The target was a nitroreductase from Actinomycetes. The site addressed by the antibody Fv comprised a short helix, the loop following it, and neighbouring strands and loops. All structures and effects described here were predicted, and none was measured.

Target sequence: MKRIRRKGGGKLMGMNALVLTTTGRKSGEPRESPVGWFPGQDGSWIIVASAAGAAKNPAWYYNLSAHPDKAQVQIGSRKVDVVAEQLHGEERIGAWRQITTAAPRFAQYQVKTDRELPIIRLIPRSPD

Starting Fv: VH: QVQLQESGPGLVKPSQTLSLTCSFSGFSLNTLGMRVGWIRQPSGKGLEWLAYILLGDDKAYNPSLKSRLTISKDTSKNQVSLKITSVTAADTAVYFCARDYAKYIDYWGQGTLVTVSS VL: DIQMTQSTSSLSASVGDRVTITCRASQRISNNLAWYQQKPGKAVKLLIYNANRLQSGVPSRFSGSGSGTDYTLTISSLQQEDFATYFCQQSYSDAVTFGQGTKLEIK

Backbone model:
């Protein structure tokens, strides 16, 4: 499985990329992951815990579950603290439709696994 | 719609194990940022957090009580259970089940009183 | 552990009064603070999260403020149903802790 990785973000194959920093669920240490993103509402980012269709969710999904308020997005030189939430119901259905339209390979990822691929909204967080 | 209901023994003798169960509905523990936990309140005193459990069986315990606490879940039944070993009169309290979403407790159960007495 | 202190354990007020309740953390908590309302025989209710965000379904007379180590809950015009005990709680550390509570009583 190939994973598209771009430092500081960029556009490749119709998909933008960011660097997601999460807090390790057990260690508490920062963990960086390159992740493709889609535009969300009100300046948010949408990301998919696809792991290219692997049977398990990526490590950053579990890190975000443990520490949803201790995450950061970097696109170029811009760093933004975020809070994570998972989309469900009609909101997820709409997001999935837009994701698979913009990046059809995500439909192939979903076929490779029995887990429903989580769709995550990263919401900009005001500084303290 | 979101509901949490505690069940417990009411009365427990000293040195025994206290077992509590939380049955919940209206949400899934298999959601990012979702956790279910236990908080207790001794009569006339403040609130003390005990433990929480997340998706993927991640757990956290109050450090001062960690050696006596075990939290577990049964996701097929939407249940979370807590055990407290070697109880004393100091464990007499109302025990609340609570939903913590994104680090804030947005739903609490009504609480169940547990009395530790000979 | 982060200790949360509510310096006033009991406060008397009348309907219509403006009431403030304070909470102090033993270290900076970066606005990771919530306020809860507890009434006898009723489930505890979340009022304010993230220091100043009003929970859905909570009347707008409730507001939260503060930063760093010092936080306040304000009720701008006290109503009959607001007589209760109020707790603050930090979620900055993984070890969740609560203030001792402030009981708001009718004068």
């Amino acid at each position: 499985m190939k994973r598209i990785r771009r430092k500081g973000g960029g556009k490749l194959m119709g998909m933008n990329a960011l660097v997601l920093t999460t807090t390790g669920r057990k260690s508490g240490e920062p963990r960086e992951s390159p992740v493709g993103w889609f535009p969300g509402q009100d300046g948010s980012w949408i990301i998919v815990a696809s792991a290219a269709g692997a049977a398990k969710n990526p490590a950053w999904y579990y890190n975000l579950s443990a520490h949803p308020d201790k995450a950061q997005v970097q696109i170029g030189s811009r760093k933004v603290d975020v809070v994570a939430e998972q989309l469900h119901g009609e909101e997820r259905i709409g997001a999935w439709r837009q994701i698979t339209t913009a990046a059809p390979r995500f439909a192939q990822y979903q076929v490779k696994t029995d887990r429903e691929l989580p769709i995550i909204r990263l919401i900009p967080r005001s500084p303290d | 719609q979101v509901q949490l209901q505690e069940s417990g023994p009411g009365l427990v003798k000293p040195s025994q194990t206290l077992s509590l169960t939380c049955s919940f509905s209206g949400f899934s523990l298999n959601t990012l940022g979702m956790r279910v936990g236990w908080i207790r309140q001794p009569s006339g005193k403040g609130l003390e957090w005990l433990a929480y459990i997340l998706l993927g069986d991640d757990k956290a315990y109050n450090p001062s009580l960690k050696s006596r606490l075990t939290i577990s879940k049964d996701t097929s039944k939407n249940q979370v259970s807590l055990k407290i070993t070697s109880v004393t009169a100091a464990d007499t309290a109302v025990y609340f089940c609570a939903r913590d979403y994104a680090k804030y407790i947005d739903y609490w159960g009504q609480g169940t009183l547990v009395t530790v007495s000979s | 552990d982060i200790q949360m202190t509510q310096s006033t354990s009991s406060l008397s007020a009348s309907v219509g009064d403006r009431v403030t309740i304070t909470c102090r953390a033993s270290q900076r908590i970066s606005n990771n603070l919530a306020w809860y309302q507890q009434k006898p025989g009723k489930a505890v209710k979340l009022l304010i999260y993230n220091a100043n965000r009003l929970q859905s379904g909570v009347p707008s007379r409730f507001s939260g403020s503060g930063s760093g180590t010092d936080y306040t809950l304000t009720i701008s015009s006290l109503q009959q149903e607001d007589f209760a005990t109020y707790f603050c709680q930090q979620s900055y550390s993984d070890a969740v802790t609560f203030g001792q509570g402030t009981k708001l009583e009718i004068k």

Residues are numbered sequentially along each chain, not by an antibody scheme. In the starting model, heavy-chain CDR-H1 and CDR-H2 lay against the target helix around Tyr61 and Ser65, while CDR-H3 and the light chain met the target loops bearing Asp69, Lys70, Arg125 and Asp128. Each candidate was built on and compared with the baseline, the best design up to that point.

## Candidate 1

The light-chain Asn32→Tyr variant's predicted affinity rose above the baseline. In CDR-L1, asparagine had hydrogen-bonded to target Arg125, whereas tyrosine lay against target Asp69 and hydrogen-bonded to it. Heavy-chain Lys103 also gained a hydrogen bond to target His67. A ring offering both surface and a hydroxyl probably suited this polar loop, and the substitution was kept.

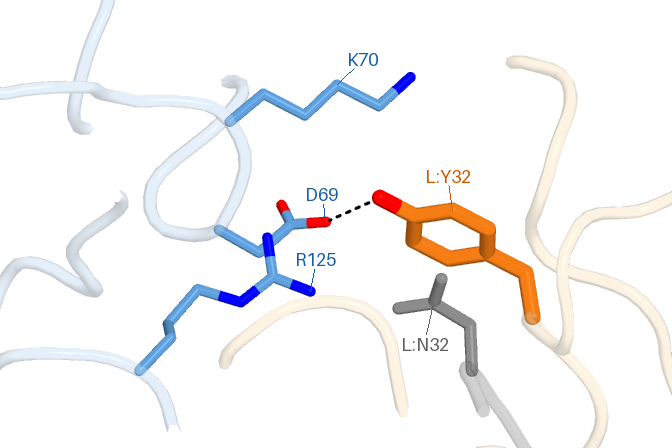
Light-chain Asn32→Tyr near target Asp69, Lys70 and Arg125, with the old side chain gray, the new one orange and target residues blue. Dashes in these pictures mark polar contacts in a single prediction; the text counts only contacts that most of the models share.

## Candidate 2

Once light-chain Asn31→Ile was introduced, binding was expected to decrease sharply. This CDR-L1 asparagine had made no stable target contact, yet the variant could not be placed reliably on the target. The contacts did not explain the loss.

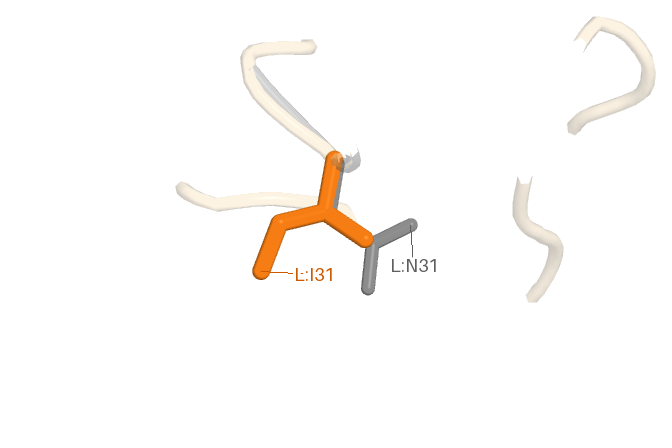
Light-chain Asn31→Ile overlaid on the earlier pose, with no target residue close enough to draw.

## Candidate 3

The heavy-chain Lys103→Gln variant showed greatly reduced predicted binding. From CDR-H3, lysine had formed a salt bridge with target Asp69 and a hydrogen bond to His67, despite the like charge of target Lys70 nearby. Neutral glutamine gave no dependable complex, suggesting that the positive charge mattered.

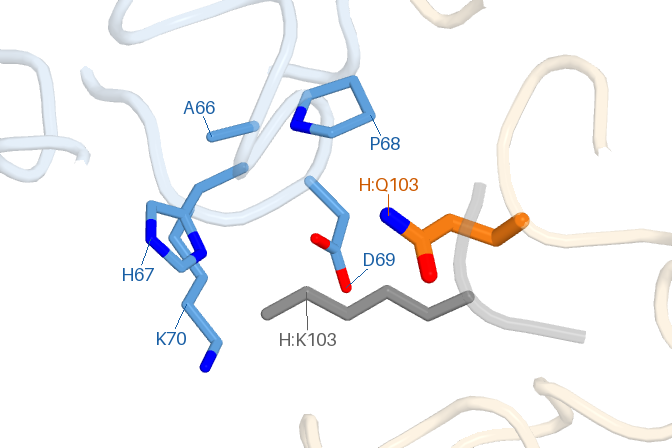
Heavy-chain Lys103→Gln near target His67, Asp69 and Lys70.

## Candidate 4

The net result of heavy-chain Leu32→Ile was improved predicted binding. This CDR-H1 leucine had nestled among target Tyr61, Leu64, Ser65, Ala84 and Ile120, with a backbone hydrogen bond to Gln86. Isoleucine preserved all of these and added packing against target Glu85 and Gln86. Branching closer to the backbone apparently fitted the space between helix and strand better, and the substitution was carried forward.

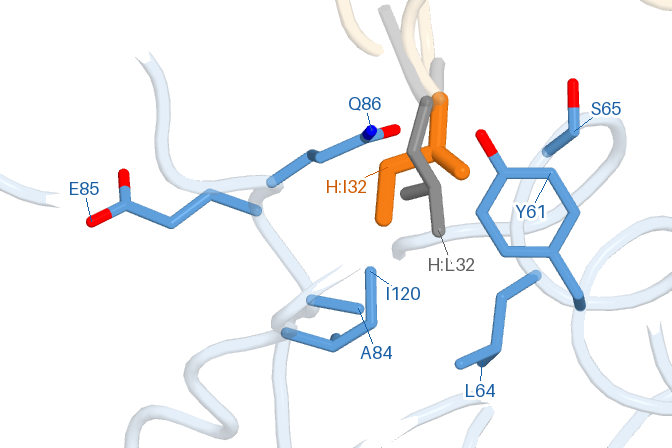
Heavy-chain Leu32→Ile among target Tyr61, Leu64, Glu85, Gln86 and Ile120.

## Candidate 5

Light-chain Asp94→Tyr, placed in the baseline, appeared unfavorable to modelled binding. The CDR-L3 aspartate had only grazed target His67, and tyrosine found no lasting contact. So small a change left the decline largely unexplained.

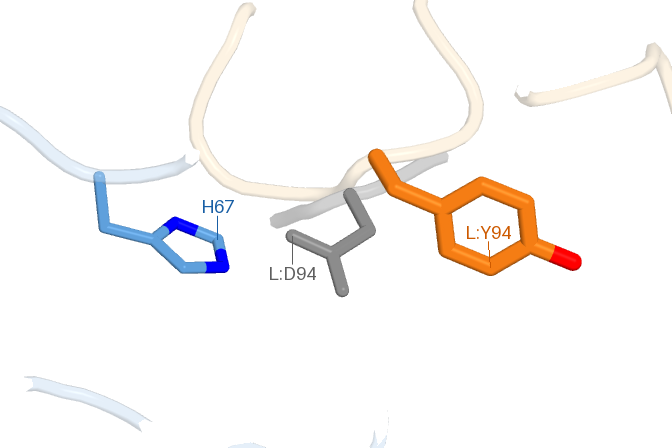
Light-chain Asp94→Tyr near target His67.

## Candidate 6

The heavy-chain Leu55→Gly variant's predicted affinity sank far below the baseline. In CDR-H2, leucine had rested on Tyr61 and Ser65 of the target helix. With glycine the binding mode was uncertain, plausibly because this nonpolar cover was gone and the loop was more flexible.

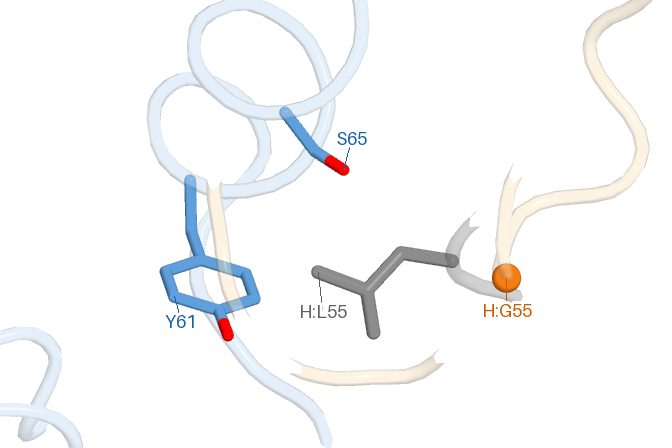
Heavy-chain Leu55→Gly beside target Tyr61 and Ser65.

## Candidate 7

With heavy-chain Lys103→Arg in place, binding was expected to decrease. Arginine retained the salt bridge to target Asp69 and the hydrogen bond to His67, but lost the packing that lysine now made against that histidine. Charge alone therefore seemed insufficient, and the broader guanidinium group may have fitted less well.

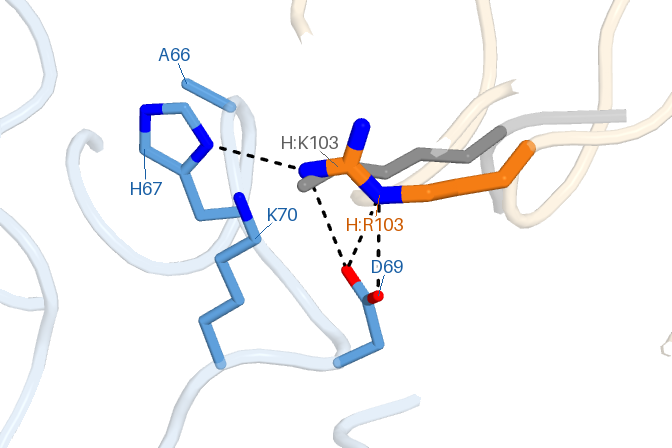
Heavy-chain Lys103→Arg near target His67, Asp69 and Lys70.

## Candidate 8

The heavy-chain Leu55→Phe variant showed much weaker computed binding. Leucine's contacts with target Tyr61 and Ser65 gave way to a poorly defined complex. Since glycine had also fared badly, the position probably required a particular size and shape as well as hydrophobicity.

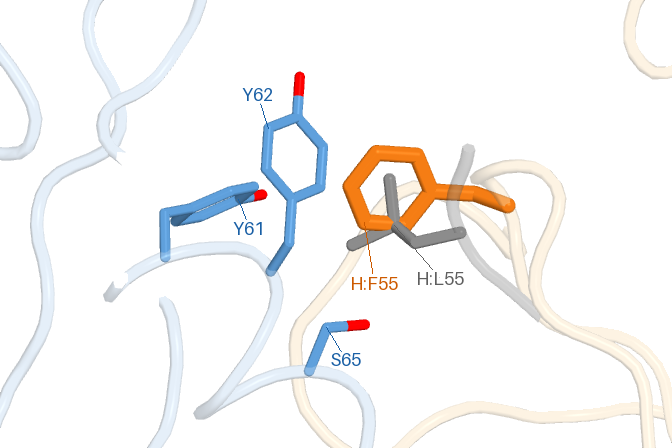
Heavy-chain Leu55→Phe beside target Tyr61, Tyr62 and Ser65.

## Candidate 9

The outcome of heavy-chain Thr31→Ser + Lys103→Asp was far poorer predicted binding. Threonine had hydrogen-bonded to target His88 and lysine had paired with target Asp69, but the variant had no reliable placement. Repulsion between the two aspartates was a plausible cause, although the substitutions were not tested separately.

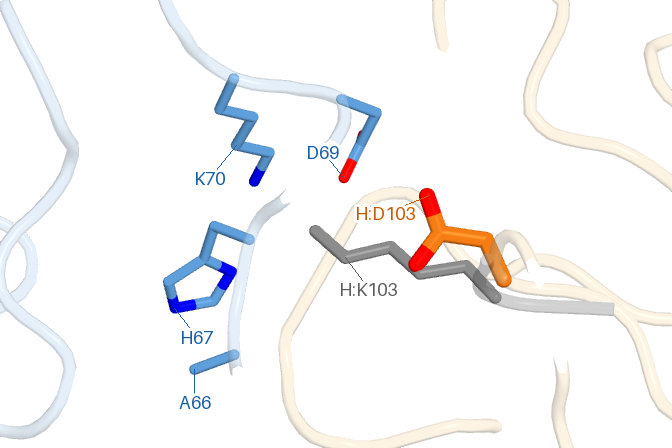
Heavy-chain Lys103→Asp overlaid on the earlier pose, near target His67, Asp69 and Lys70.

## Candidate 10

Heavy-chain Asn30→Phe seemed strongly unfavorable to predicted binding. Both residues at this CDR-H1 position only brushed target Gln86 and His88, so the contacts offered no explanation.

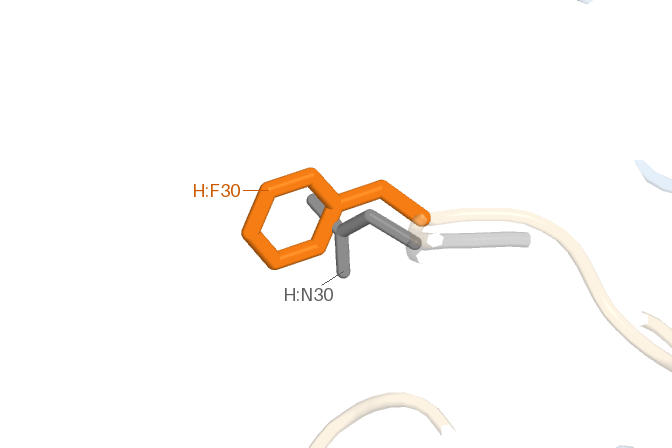
Heavy-chain Asn30→Phe, with no target residue close enough to draw.

## Candidate 11

For heavy-chain Tyr101→Lys + light-chain Tyr32→Ser, predicted affinity fell far below the baseline. The CDR-H3 change removed a marginal contact with target Glu85. Serine gave up the light-chain tyrosine's hydrogen bond and packing with target Asp69, scarcely reaching it or Arg125. New packing of heavy-chain Thr31 against target Gln86 did not compensate. The loss at Asp69 was a likely contributor, but neither substitution was isolated.

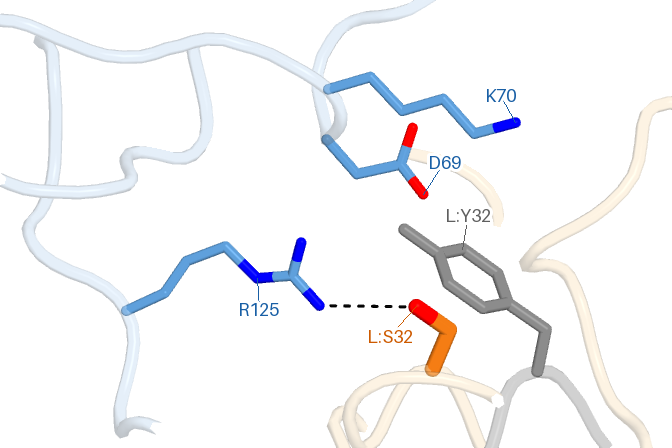
Light-chain Tyr32→Ser near target Asp69, Lys70 and Arg125.

## Candidate 12

Once heavy-chain Ile32→Asn was made, binding was expected to drop steeply. Isoleucine had occupied the largely nonpolar patch around target Tyr61, Leu64, Ala84 and Ile120, whereas asparagine yielded no convincing complex. Burying an amide there probably cost hydrogen bonds to water that the patch could not replace.

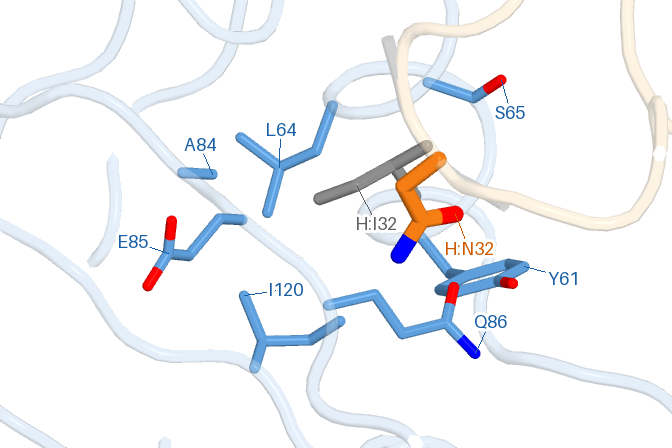
Heavy-chain Ile32→Asn overlaid on the earlier pose, among target Tyr61, Leu64, Ala84 and Ile120.

## Candidate 13

The heavy-chain Thr31→Gln variant showed severely reduced modelled binding. This CDR-H1 threonine had both leaned on target His88 and hydrogen-bonded to it. With glutamine the Fv's orientation was uncertain, perhaps because the longer, more flexible side chain could not reproduce that close pairing.

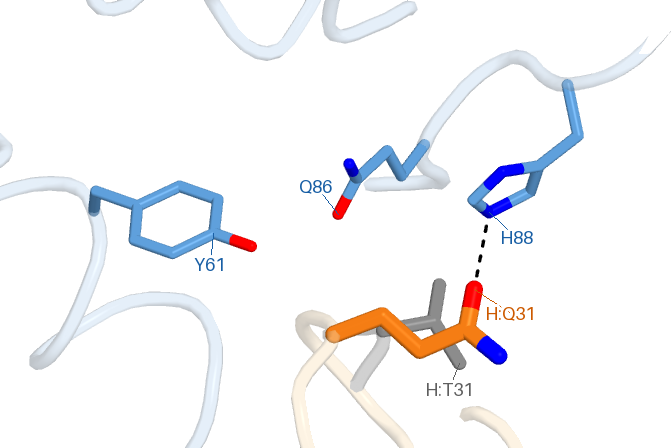
Heavy-chain Thr31→Gln near target Tyr61, Gln86 and His88.

## Candidate 14

The net effect of heavy-chain Ala102→Gln + light-chain Tyr92→Trp was improved predicted binding. In CDR-H3, alanine had hardly reached target Pro68, while glutamine packed against it and hydrogen-bonded to the backbone of target Ala84. In CDR-L3, either aromatic residue merely skimmed target Lys70. Heavy-chain Lys103 lost its packing against target His67. The new contacts pointed to glutamine, but its contribution was not isolated. Both substitutions entered the baseline.

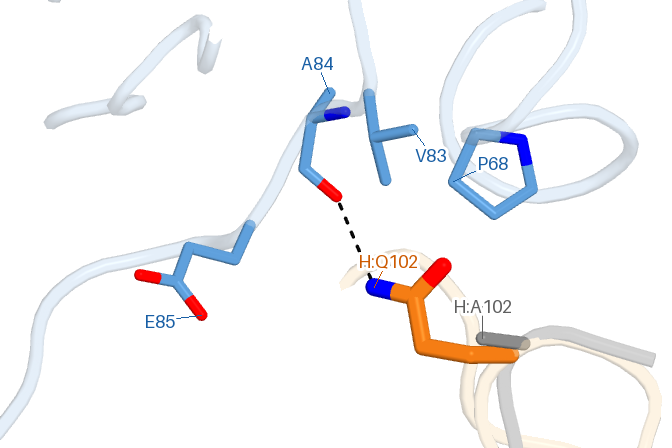
Heavy-chain Ala102→Gln near target Pro68, Val83, Ala84 and Glu85.

## Candidate 15

Heavy-chain Leu55→Phe, placed in the updated baseline, appeared strongly unfavorable to computed binding. Leucine had contacted target Tyr61, Tyr62 and Ser65, of which phenylalanine kept only Tyr61. Heavy-chain Ile32 also exchanged its packing against target Glu85 and Gln86 for Pro68, suggesting that the bulky ring shifted the neighbouring interface.

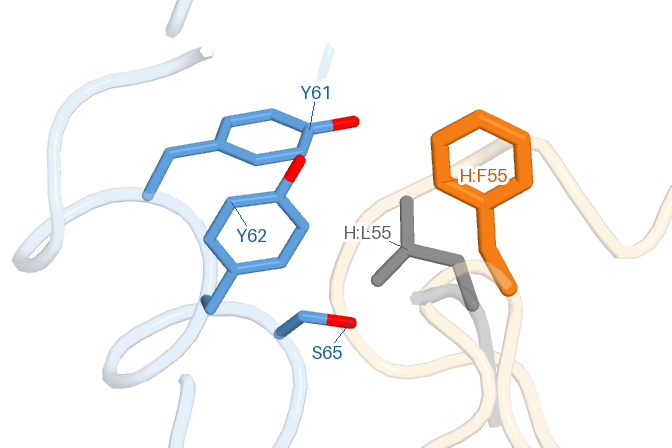
Heavy-chain Leu55→Phe beside target Tyr61, Tyr62 and Ser65.

## Candidate 16

The light-chain Ser30→Asn variant's predicted affinity stayed about level with the baseline. Both small polar residues made only glancing contact with target Asp128, consistent with a peripheral role for this CDR-L1 position. Serine was retained.

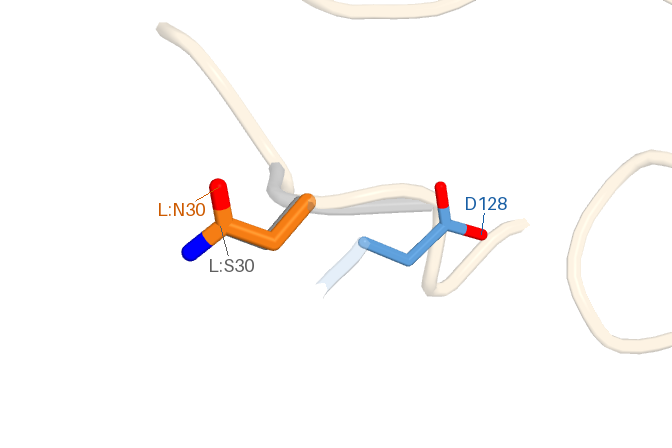
Light-chain Ser30→Asn near target Asp128.

## Candidate 17

With heavy-chain Thr31→Tyr, binding was expected to decrease. Tyrosine lay against target Gln86 and His88 but lacked threonine's hydrogen bond to the histidine. The added surface apparently did not make up for that bond.

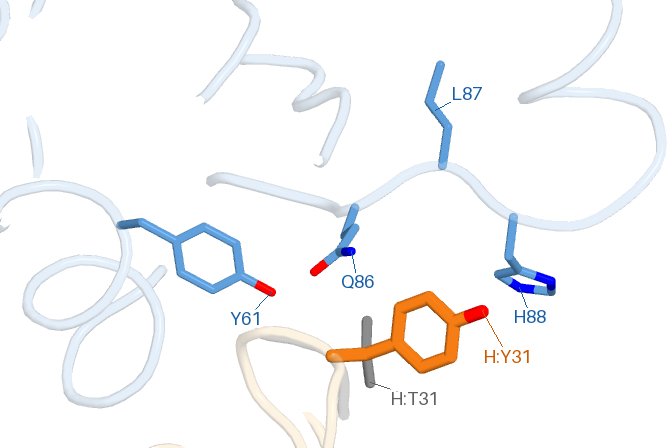
Heavy-chain Thr31→Tyr near target Tyr61, Gln86, Leu87 and His88.

## Final design

Candidate 14 was the best overall, with predicted binding far better than that of the starting Fv. It carried heavy-chain Leu32→Ile + Ala102→Gln and light-chain Asn32→Tyr + Tyr92→Trp.

Final Fv: VH: QVQLQESGPGLVKPSQTLSLTCSFSGFSLNTIGMRVGWIRQPSGKGLEWLAYILLGDDKAYNPSLKSRLTISKDTSKNQVSLKITSVTAADTAVYFCARDYQKYIDYWGQGTLVTVSS VL: DIQMTQSTSSLSASVGDRVTITCRASQRISNYLAWYQQKPGKAVKLLIYNANRLQSGVPSRFSGSGSGTDYTLTISSLQQEDFATYFCQQSWSDAVTFGQGTKLEIK

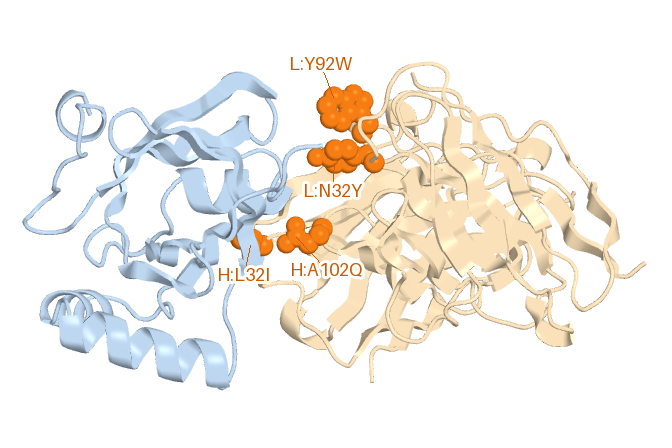
The final complex, with the target pale blue, the binder pale orange and side chains that differ from the start as orange spheres.

## Preferences of the site

On and beside the target helix, the predictions favored branched aliphatic side chains: heavy-chain Ile32 between helix and strand, and heavy-chain Leu55 against target Tyr61, Tyr62 and Ser65. Around them they favored polar groups of suitable reach, with heavy-chain Thr31 at target His88, heavy-chain Lys103 at target His67 and Asp69, and light-chain Tyr32, which in the final model hydrogen-bonded to both target Asp69 and Arg125. Heavy-chain Gln102, which reached the target backbone, was favored together with light-chain Trp92. Heavy-chain Gly33, Leu54 and Asp58 engaged target Ser65, Ala66 and Arg25, respectively, but were never varied.

In the heavy chain, the predictions argued against a polar residue at 32, glycine or an aromatic ring at 55, longer side chains at 31, and replacing the lysine at 103, especially with loss of its charge. They also disfavored bulkier, more hydrophobic replacements for heavy-chain Asn30 and light-chain Asn31 and Asp94, even though these residues made little or no contact with the target.